# Shaping a minibinder against a DNA repair endonuclease

A tryptophan, with a phenylalanine as its neighbor in the chain, formed a conspicuous aromatic landmark on the very short patch repair endonuclease of Olsenella sp. This protein, possibly just one domain of it, was the target for a 63-residue minibinder with three helices. Every structure and binding outcome here came from computation, and none from measurement.

Target sequence: MKISEIGSPMNNSVRKSMQGNRSTNTKPELILRKAMWRRGLKGYRVNCKNVPGTPDICNRRLNLAVFVHGCFWHRCPSCALPLPKSNSEYWRTKFARNVERDKLVISQLTSDGWRVEVVWECRLRGKTAEIEEVLDQLGKYWEKC

Starting binder: MVDFEKFTLLELIKLFEKYIPDDILKGVVTEVAWKYSADSFDKGLKKALIKNLSLFEKIKLNQ

Computed backbone of the complex, before any changes:
């Protein structure tokens, strides 16, 4: 019995059944949004499908786009998560594509007038002091309206 | 029912990419990377891919 006999690729019904593995509304994203709300950094939208790269957070009035990047998938330079030991060529190619796509999206957004901030998930899973530093950096945009 | 345990890790990744959207693969890989050390990453990933492919198969068979 071959997997191809299962049928077509995932549809919306199957996607809904598998939603526990989604890349949106992740714990780091929720941590950041809750922290921003408590700090008064409001007026943003989430999962901004009409903006290149679908930023996790955007504020059109401030021309601000924020990406919450998973460290393994997007290759955080600070936490330096190890590469998988097997299938190294697959992962090297996959990560190179992810990083290149990220660069192109950021370049397009900045060309379109967006101010872009990348928040690495490790800063949101860590100590409260790091979360406060992230909020200080983001908060500067609210000061410049 | 497909016996996904007989597939190599790379074969499972390729099956996943063929049938399941990349954002779900991203989520699975992200959690495995935080849960498992470098020495156990491959084992953890294979386990997670099999779980999700088996779920996908069950859902498709019930449609």
């Amino acid at each position: 019995m071959k997997i191809s006999e299962i049928g077509s690729p995932m549809n919306n019904s199957v996607r809904k059944s598998m939603q526990g593995n989604r890349s949106t509304n992740t714990k780091p994203e929720l941590i950041l949004r809750k922290a921003m709300w408590r700090r008064g950094l409001k007026g943003y939208r989430v999962n901004c499908k009409n903006v290149p790269g679908t930023p996790d957070i955007c504020n059109r009035r401030l021309n601000l786009a924020v990406f919450v990047h998973g460290c393994f998938w997007h290759r955080c330079p600070s936490c330096a998560l190890p590469l998988p030991k097997s299938n190294s060529e697959y992962w090297r190619t996959k990560f190179a594509r992810n990083v290149e796509r990220d660069k192109l999206v950021i370049s397009q957004l900045t060309s379109d007038g967006w101010r872009v901030e990348v928040v690495w998930e490790c800063r949101l899973r860590g100590k409260t002091a790091e979360i406060e530093e992230v909020l200080d950096q983001l908060g500067k945009y609210w000061e410049k309206c | 029912m497909v016996d996904f345990e007989k597939f190599t890790l790379l074969e499972l990744i390729k099956l996943f990419e063929k049938y399941i959207p990349d954002d779900i693969l991203k989520g699975v890989v992200t959690e495995v990377a935080w849960k498992y050390s470098a020495d156990s990453f491959d084992k953890g990933l294979k386990k997670a891919l099999i779980k999700n492919l088996s779920l996908f198969e069950k859902i498709k068979l019930n449609q």

The landmark was the target's W73, beside F72, and the binder's second helix lay across both. Each candidate made substitutions in the best binder so far, called the reference, and was compared with it. The starting binder was the first reference.

## Candidate 1

The substitution was F to I at position 41, in the third helix, where the ring rested against target F72, P84 and W91.

Predicted binding was reduced. The isoleucine kept F72 and P84 but missed W91, and binder W34 lost its hydrogen bond to target E121. A small branched side chain probably filled this ring-lined space less well. The reference stood.

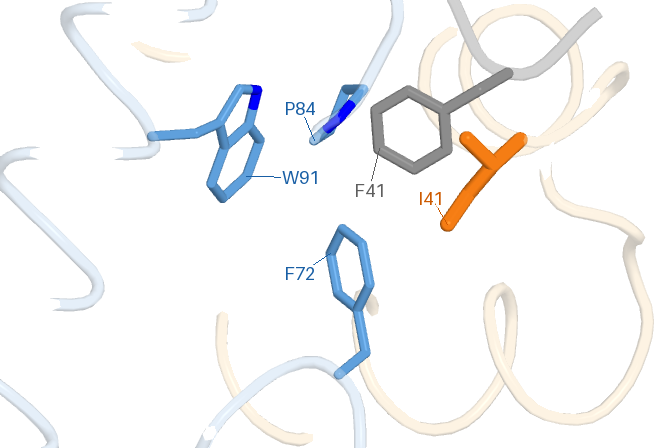
F to I at position 41 near target F72, P84 and W91, with the old side chain gray, the new one orange and target residues blue. Dashes in these pictures mark polar contacts in a single prediction; the description keeps to bonds found in a majority of the models.

## Candidate 2

This candidate combined L to Y at position 9, P to S at position 21 and Q to T at position 63. Binder L9 grazed target S86 and N87, P21 lay against M10 and R15, and the terminal Q63 brushed N11, S13 and V14.

The set was predicted to be tolerated, without displacing the reference. The tyrosine hydrogen-bonded to target S86, N87 and W91, while the serine and threonine made only faint contact. Binder D23 lost its salt bridge to target R15, so gains and losses may have canceled.

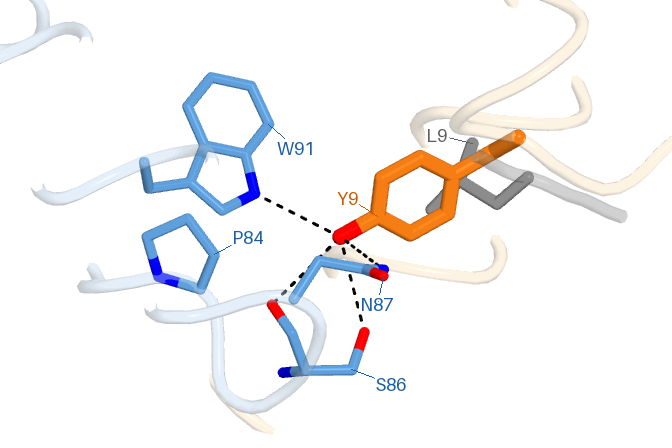
L to Y at position 9, with target S86, N87 and W91.

## Candidate 3

L to Y at position 9 returned, with K to R at position 26 and F to Y at position 41. Binder L9 skimmed target S86 and N87, K26 leaned on W73, and F41 met F72, P84 and W91.

Predicted binding was unchanged, as was the reference. Binder Y9 touched target S86, and R26 retained W73. Like the earlier isoleucine, Y41 missed target W91 and came with loss of the hydrogen bond to E121. The aromatic ring may therefore have mattered more than those contacts, unless the other substitutions compensated.

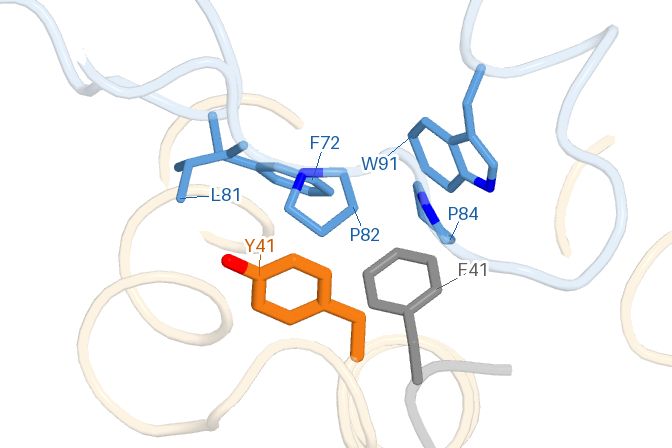
F to Y at position 41, with target F72, P84 and W91.

## Candidate 4

V to I at position 29 altered a second-helix residue nestled among target F72, W73 and W91.

The candidate came out level in the prediction and was not retained. Isoleucine touched the same three rings, suggesting that this hydrophobic patch had room for an extra carbon but little to gain from it.

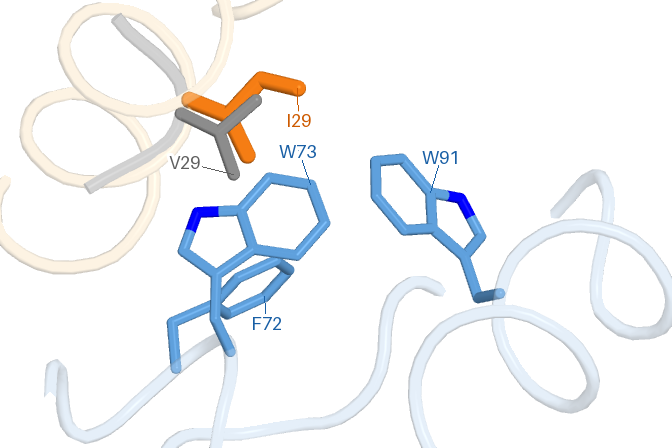
V to I at position 29, with target F72, W73 and W91.

## Candidate 5

Q to N at position 63 shortened the binder's last residue, which had only fleeting contact with target N11, S13 and V14.

Predicted binding held steady, and the reference stayed. Asparagine still brushed target S13 and V14. This chain end probably contributed little with either amide.

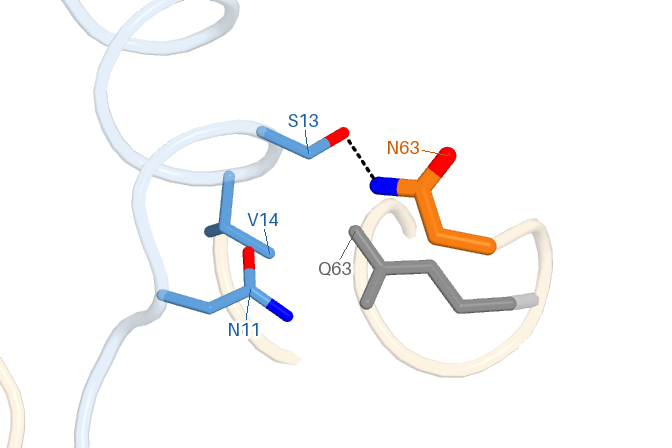
Q to N at position 63, with target N11, S13 and V14.

## Candidate 6

The substitutions were K to F at position 14, I to L at position 24 and L to M at position 45. The original residues, one per helix, contacted target Y90, M10 and W91, respectively.

Together they were predicted to be highly damaging and were discarded. Binder F14 kept target Y90, L24 moved toward M18, Q19, R22 and S23, and M45 hardly reached W91. Looser packing on that tryptophan was one possible cause, though no substitution could be singled out.

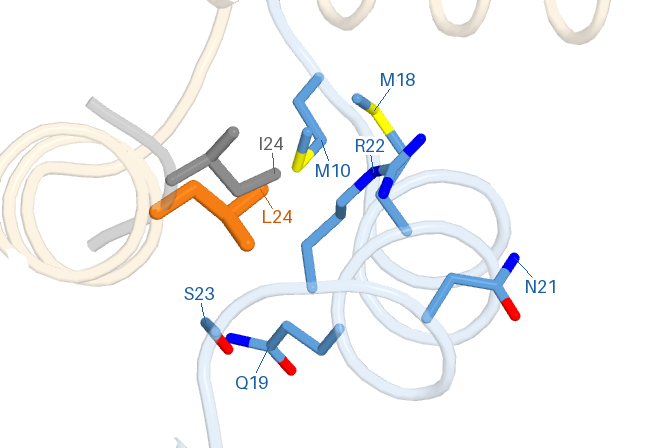
I to L at position 24, with target M10, M18, Q19, R22 and S23.

## Candidate 7

Next, I to L at position 24 was made alone, replacing the isoleucine that sat against target M10.

This was predicted to be tolerated, leaving the reference in place. Leucine kept target M10 and added R22. The previous drop thus probably involved binder position 14, position 45 or the combination.

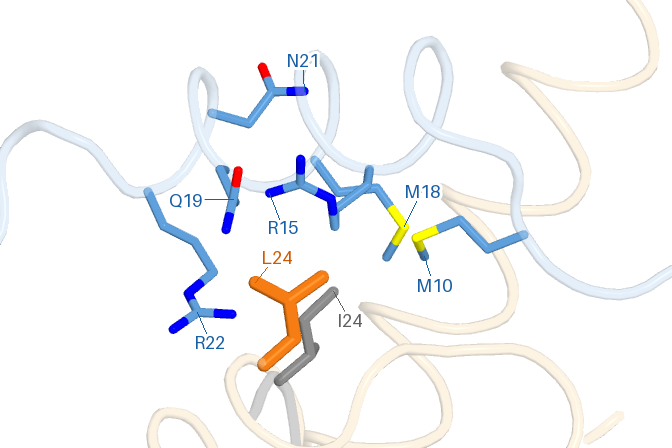
I to L at position 24, with target M10 and R22.

## Candidate 8

A to R at position 33 accompanied L to E at position 45 and K to Q at position 60. Binder A33 contacted target F72, L45 rested on W91, and K60 touched I6 and hydrogen-bonded to S8.

The candidate fell far behind in the prediction and was dropped. No reliable binding arrangement emerged, so its contacts could not be read. Placing two charges against aromatic surfaces was a plausible cause, since burying an unpaired charge is costly.

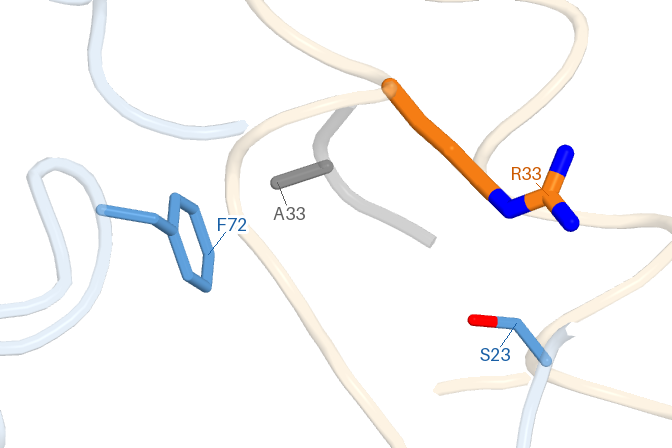
A to R at position 33, with target S23 and F72.

## Candidate 9

Y to I at position 19 changed the end of the first helix. The tyrosine lay on target S8, and its backbone hydrogen-bonded to that of M10.

Predicted binding was essentially the same, so the reference remained. Isoleucine contacted target I6, G7 and S8 and preserved the backbone bond, which needs no particular side chain. That may explain why the ring was dispensable.

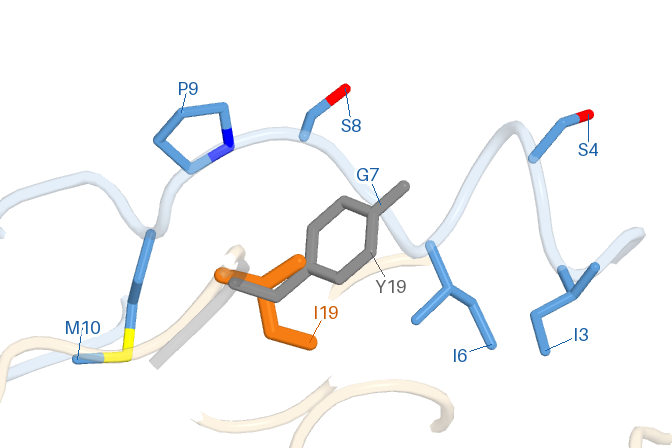
Y to I at position 19, with target I6, G7, S8 and M10.

## Candidate 10

A to S at position 38 added a hydroxyl in the third helix, where alanine touched target P82.

The substitution was predicted to boost binding, and this candidate became the reference. Serine hydrogen-bonded to the backbone of target L83, and binder A33 gained contact with P82, although binder D22 lost its salt bridge to target K94. A small polar group likely suited this loop, whose backbone offered a partner at close range.

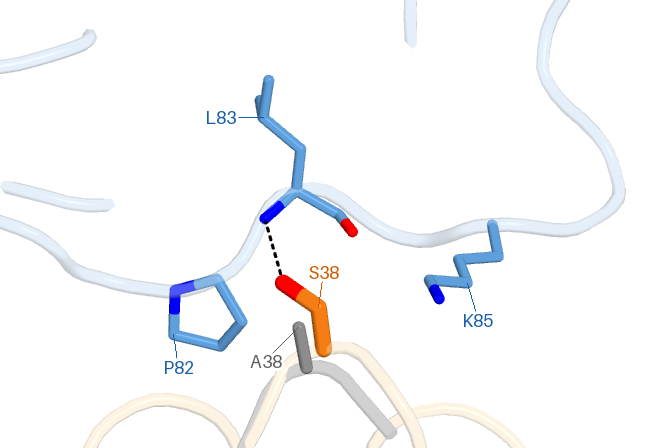
A to S at position 38, with target P82, L83 and K85.

## Candidate 11

This candidate carried F to W at position 4, A to L at position 33 and D to W at position 39. In the reference, binder F4 met target I6, A33 fitted against F72 and P82, and D39 formed a salt bridge with K85.

Predicted binding was sharply reduced, and the set was rejected. The binder shifted: W4 kept target I6, L33 held only F72, and W39 found no stable partner. Added bulk and the missing charge pair may both have contributed.

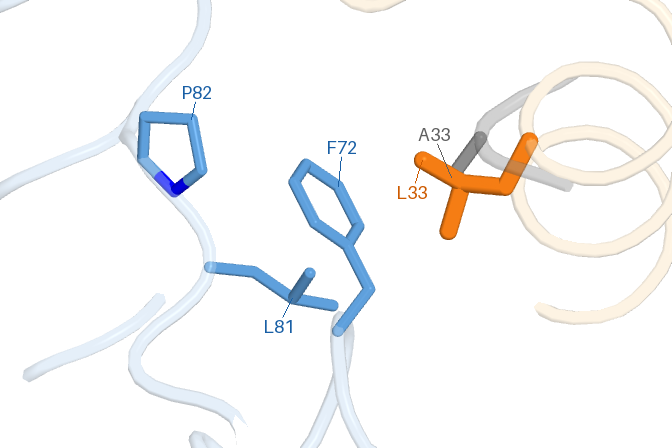
A to L at position 33, with target F72 and P82.

## Candidate 12

K to Y at position 26 replaced a lysine that lay along target W73 and hydrogen-bonded to it through the backbone.

The prediction showed no real change, and the reference was kept. Tyrosine preserved both interactions. As arginine had also maintained the packing, several large side chains apparently could cover this tryptophan.

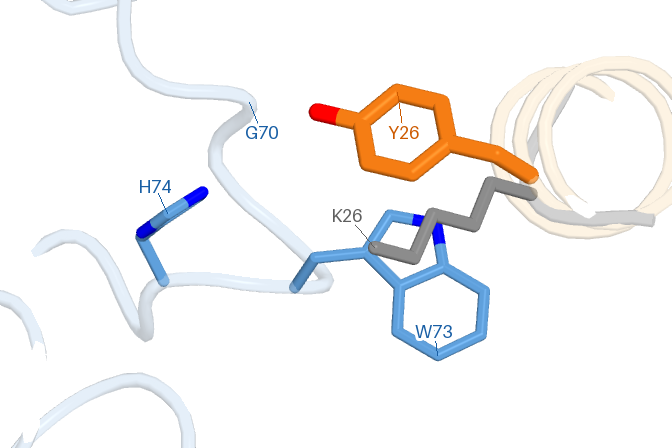
K to Y at position 26, with target W73 and H74.

## Candidate 13

D to L at position 3 and L to R at position 9 came with the reversal S to A at position 38. Binder D3 had no lasting target contact, L9 grazed target S86 and N87, and S38 bonded to the L83 backbone.

The trio was predicted to diminish binding greatly and was set aside. Binder L3 made no stable contact, R9 hydrogen-bonded to target S86, and A38 scarcely met P82. The salt bridge from binder E31 to target R125 also disappeared. Losing the serine probably hurt, but its share was not isolated.

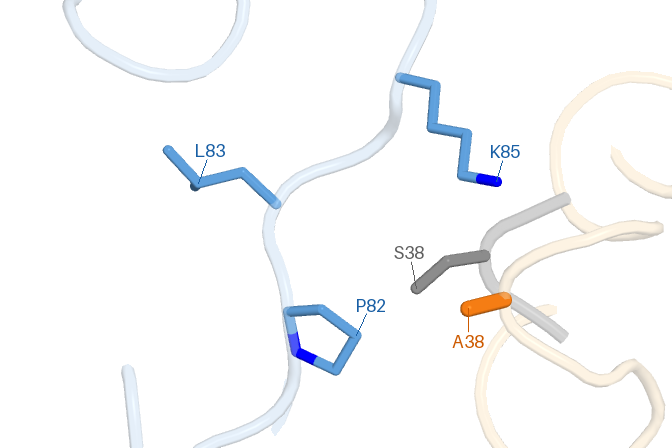
S to A at position 38, with target P82, L83 and K85.

## Candidate 14

The substitutions were V to I at position 2, L to I at position 15 and L to R at position 55. Binder V2 brushed target M1, K2 and I6, L15 contacted I3 and I6, and L55 lay on M18 and N21.

This candidate came out ahead in the prediction and became the reference, with S38 still in place. Both isoleucines packed against target I3. Binder R55 kept contact with target M18 and hydrogen-bonded to the backbones of S17 and M18. Arginine can combine a greasy stalk with a hydrogen-donating tip, which may have helped, but the credit belonged to the set.

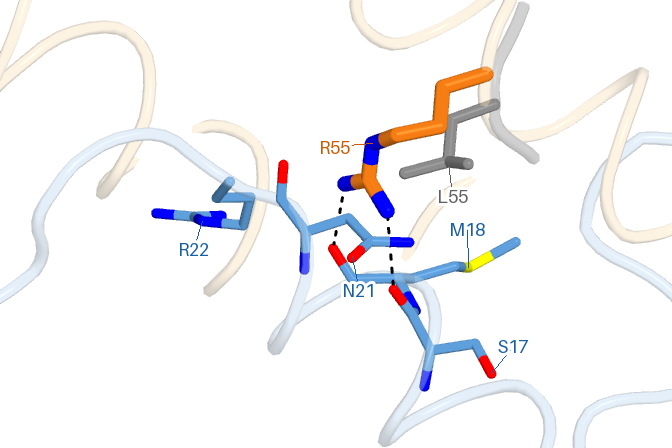
L to R at position 55, with target S17, M18 and N21.

## Candidate 15

L to R at position 10 put a charge in the first helix, where leucine touched target N87 and Y90.

The substitution was predicted to be damaging and was not kept. Arginine retained only target N87, and binder K14 also lost Y90. The tyrosine's ring probably preferred a hydrophobic neighbor here.

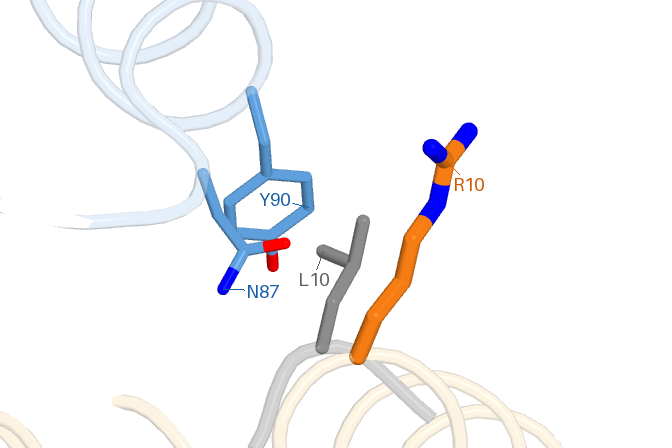
L to R at position 10, with target N87 and Y90.

## Candidate 16

L to F at position 9 joined S to V at position 38 and F to Y at position 56. Binder L9 skimmed target S86 and N87, and F56 rested on I6 and M18. Binder S38 now only grazed target P82, L83 and K85, casting some doubt on its earlier hydrogen bond.

Predicted binding dropped steeply, so the reference stood. In a shifted arrangement, binder F9 reached target N87 and W91, and V38 had no stable contact. Binder Y56 added target M10, V14 and a hydrogen bond to the S8 backbone. These gains may have been outweighed by losses elsewhere, including binder I2 on target I3 and binder K14 on target Y90.

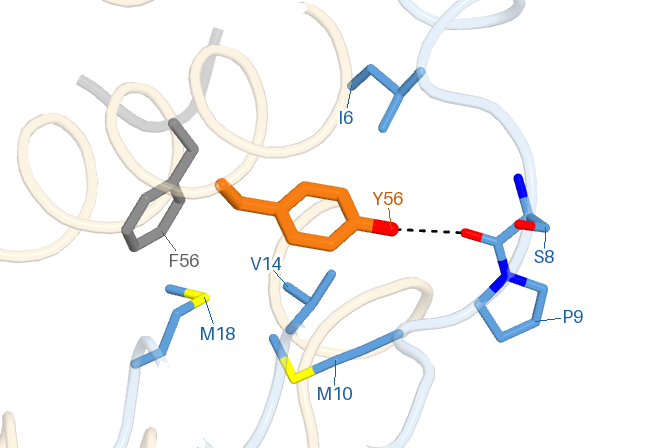
F to Y at position 56, with target I6, S8, M10, V14 and M18.

## Candidate 17

This candidate brought together L to F at position 10, N to D at position 52 and F to K at position 56. Binder L10 contacted target N87 and Y90, N52 had no consistent partner, and F56 sat on I6 and M18.

It finished far behind in the prediction and was discarded. The binder moved, with F10 keeping its partners and D52 forming a salt bridge to target R22. Binder K56 lay among target M10, V14 and M18, a greasy setting that may have suited a charge poorly.

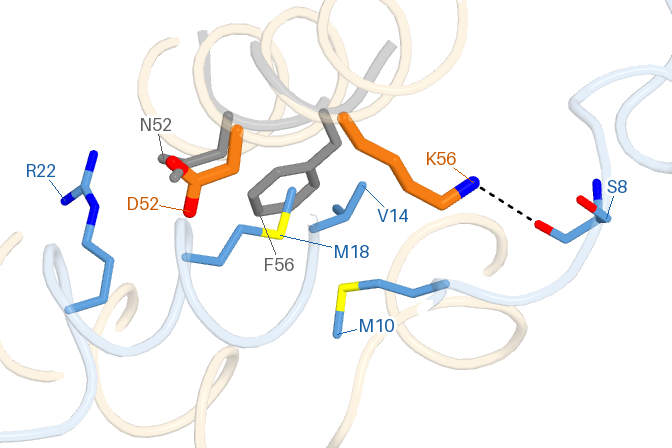
F to K at position 56 and N to D at position 52, the old binder overlaid on the new pose, with target M10, V14, M18 and R22.

## Candidate 18

The third helix received L to F at position 53, R to V at position 55 and K to E at position 60. Binder L53 touched target I6, R55 bonded to the S17 and M18 backbones, and K60 contacted M1 and bonded to the S8 backbone.

The combination was predicted to be severely damaging and was rejected. The binder shifted, F53 and V55 lacked stable contacts, and E60 merely brushed target N11. Valine and glutamate side chains cannot ordinarily donate hydrogen bonds, which probably helped loosen this helix from the target.

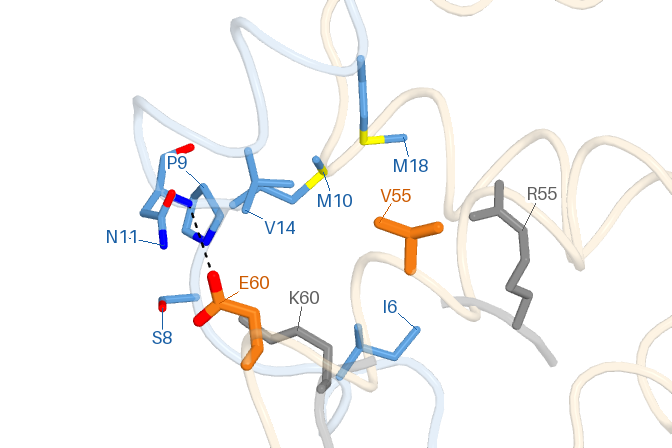
K to E at position 60 and R to V at position 55, with target S8, N11 and M18.

## Candidate 19

F to L at position 4 came with E to G at position 17 and F to W at position 56. Binder F4 met target I6, and F56 met I6 and M18. Binder E17 packed against and hydrogen-bonded to target Y90 while forming a salt bridge with K94.

Predicted binding was greatly reduced, and the reference remained. Binder L4 hardly reached target I6, G17 had no lasting contact, and W56 added M10 and V14. Removing the glutamate was a plausible cause, especially as glycine tends to destabilize helices, but it was not tested alone.

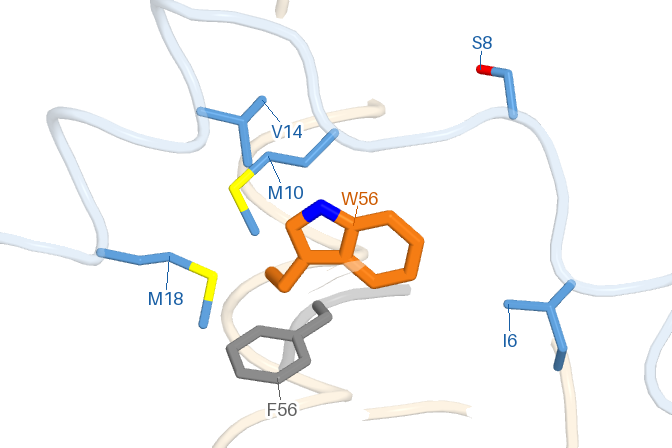
F to W at position 56, with target I6, M10, V14 and M18.

## What the target favored

The best design was candidate 14, which came out far ahead of the start in the prediction, with a confidently modelled interface. It carried V to I at position 2, L to I at position 15, A to S at position 38 and L to R at position 55.

Final binder: MIDFEKFTLLELIKIFEKYIPDDILKGVVTEVAWKYSSDSFDKGLKKALIKNLSRFEKIKLNQ

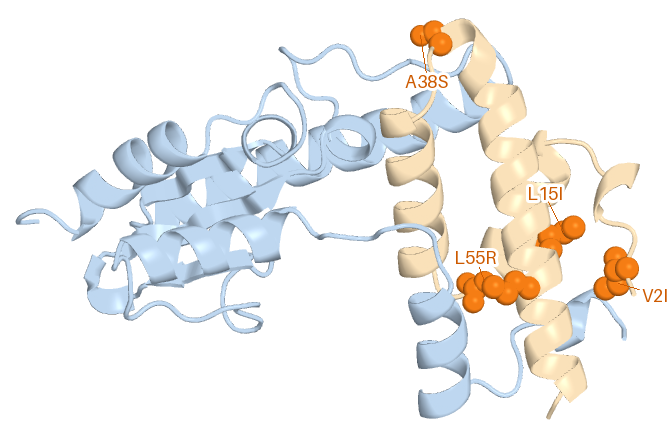
The final complex, with the target pale blue, the binder pale orange and side chains differing from the start as orange spheres.

The predictions favored hydrophobic cover for the target's F72, W73 and W91: valine or isoleucine at binder position 29, alanine at 33, an aromatic ring at 41 and leucine at 45. Target Y90 was served by binder L10 and E17, and the target's N-terminal region by binder I2, F4, I15 and F56. Binder W34, never varied, lay against target L81, E121, C122 and R125.

Around these patches, the predictions favored serine at binder position 38 and long hydrogen-bond donors at 55 and 60. Binder E17, D23, E31 and D39 paired with target K94, R15, R125 and K85, respectively. Binder positions 19, 24, 26 and 63 accepted the alternatives tried singly.

The predictions argued against arginine at binder position 10 and isoleucine at 41. Less certainly, because the substitutions came in groups, they discouraged bulk at 33, charge at 45 or 56, and removal of the polar anchors at 17, 38, 39, 55 and 60.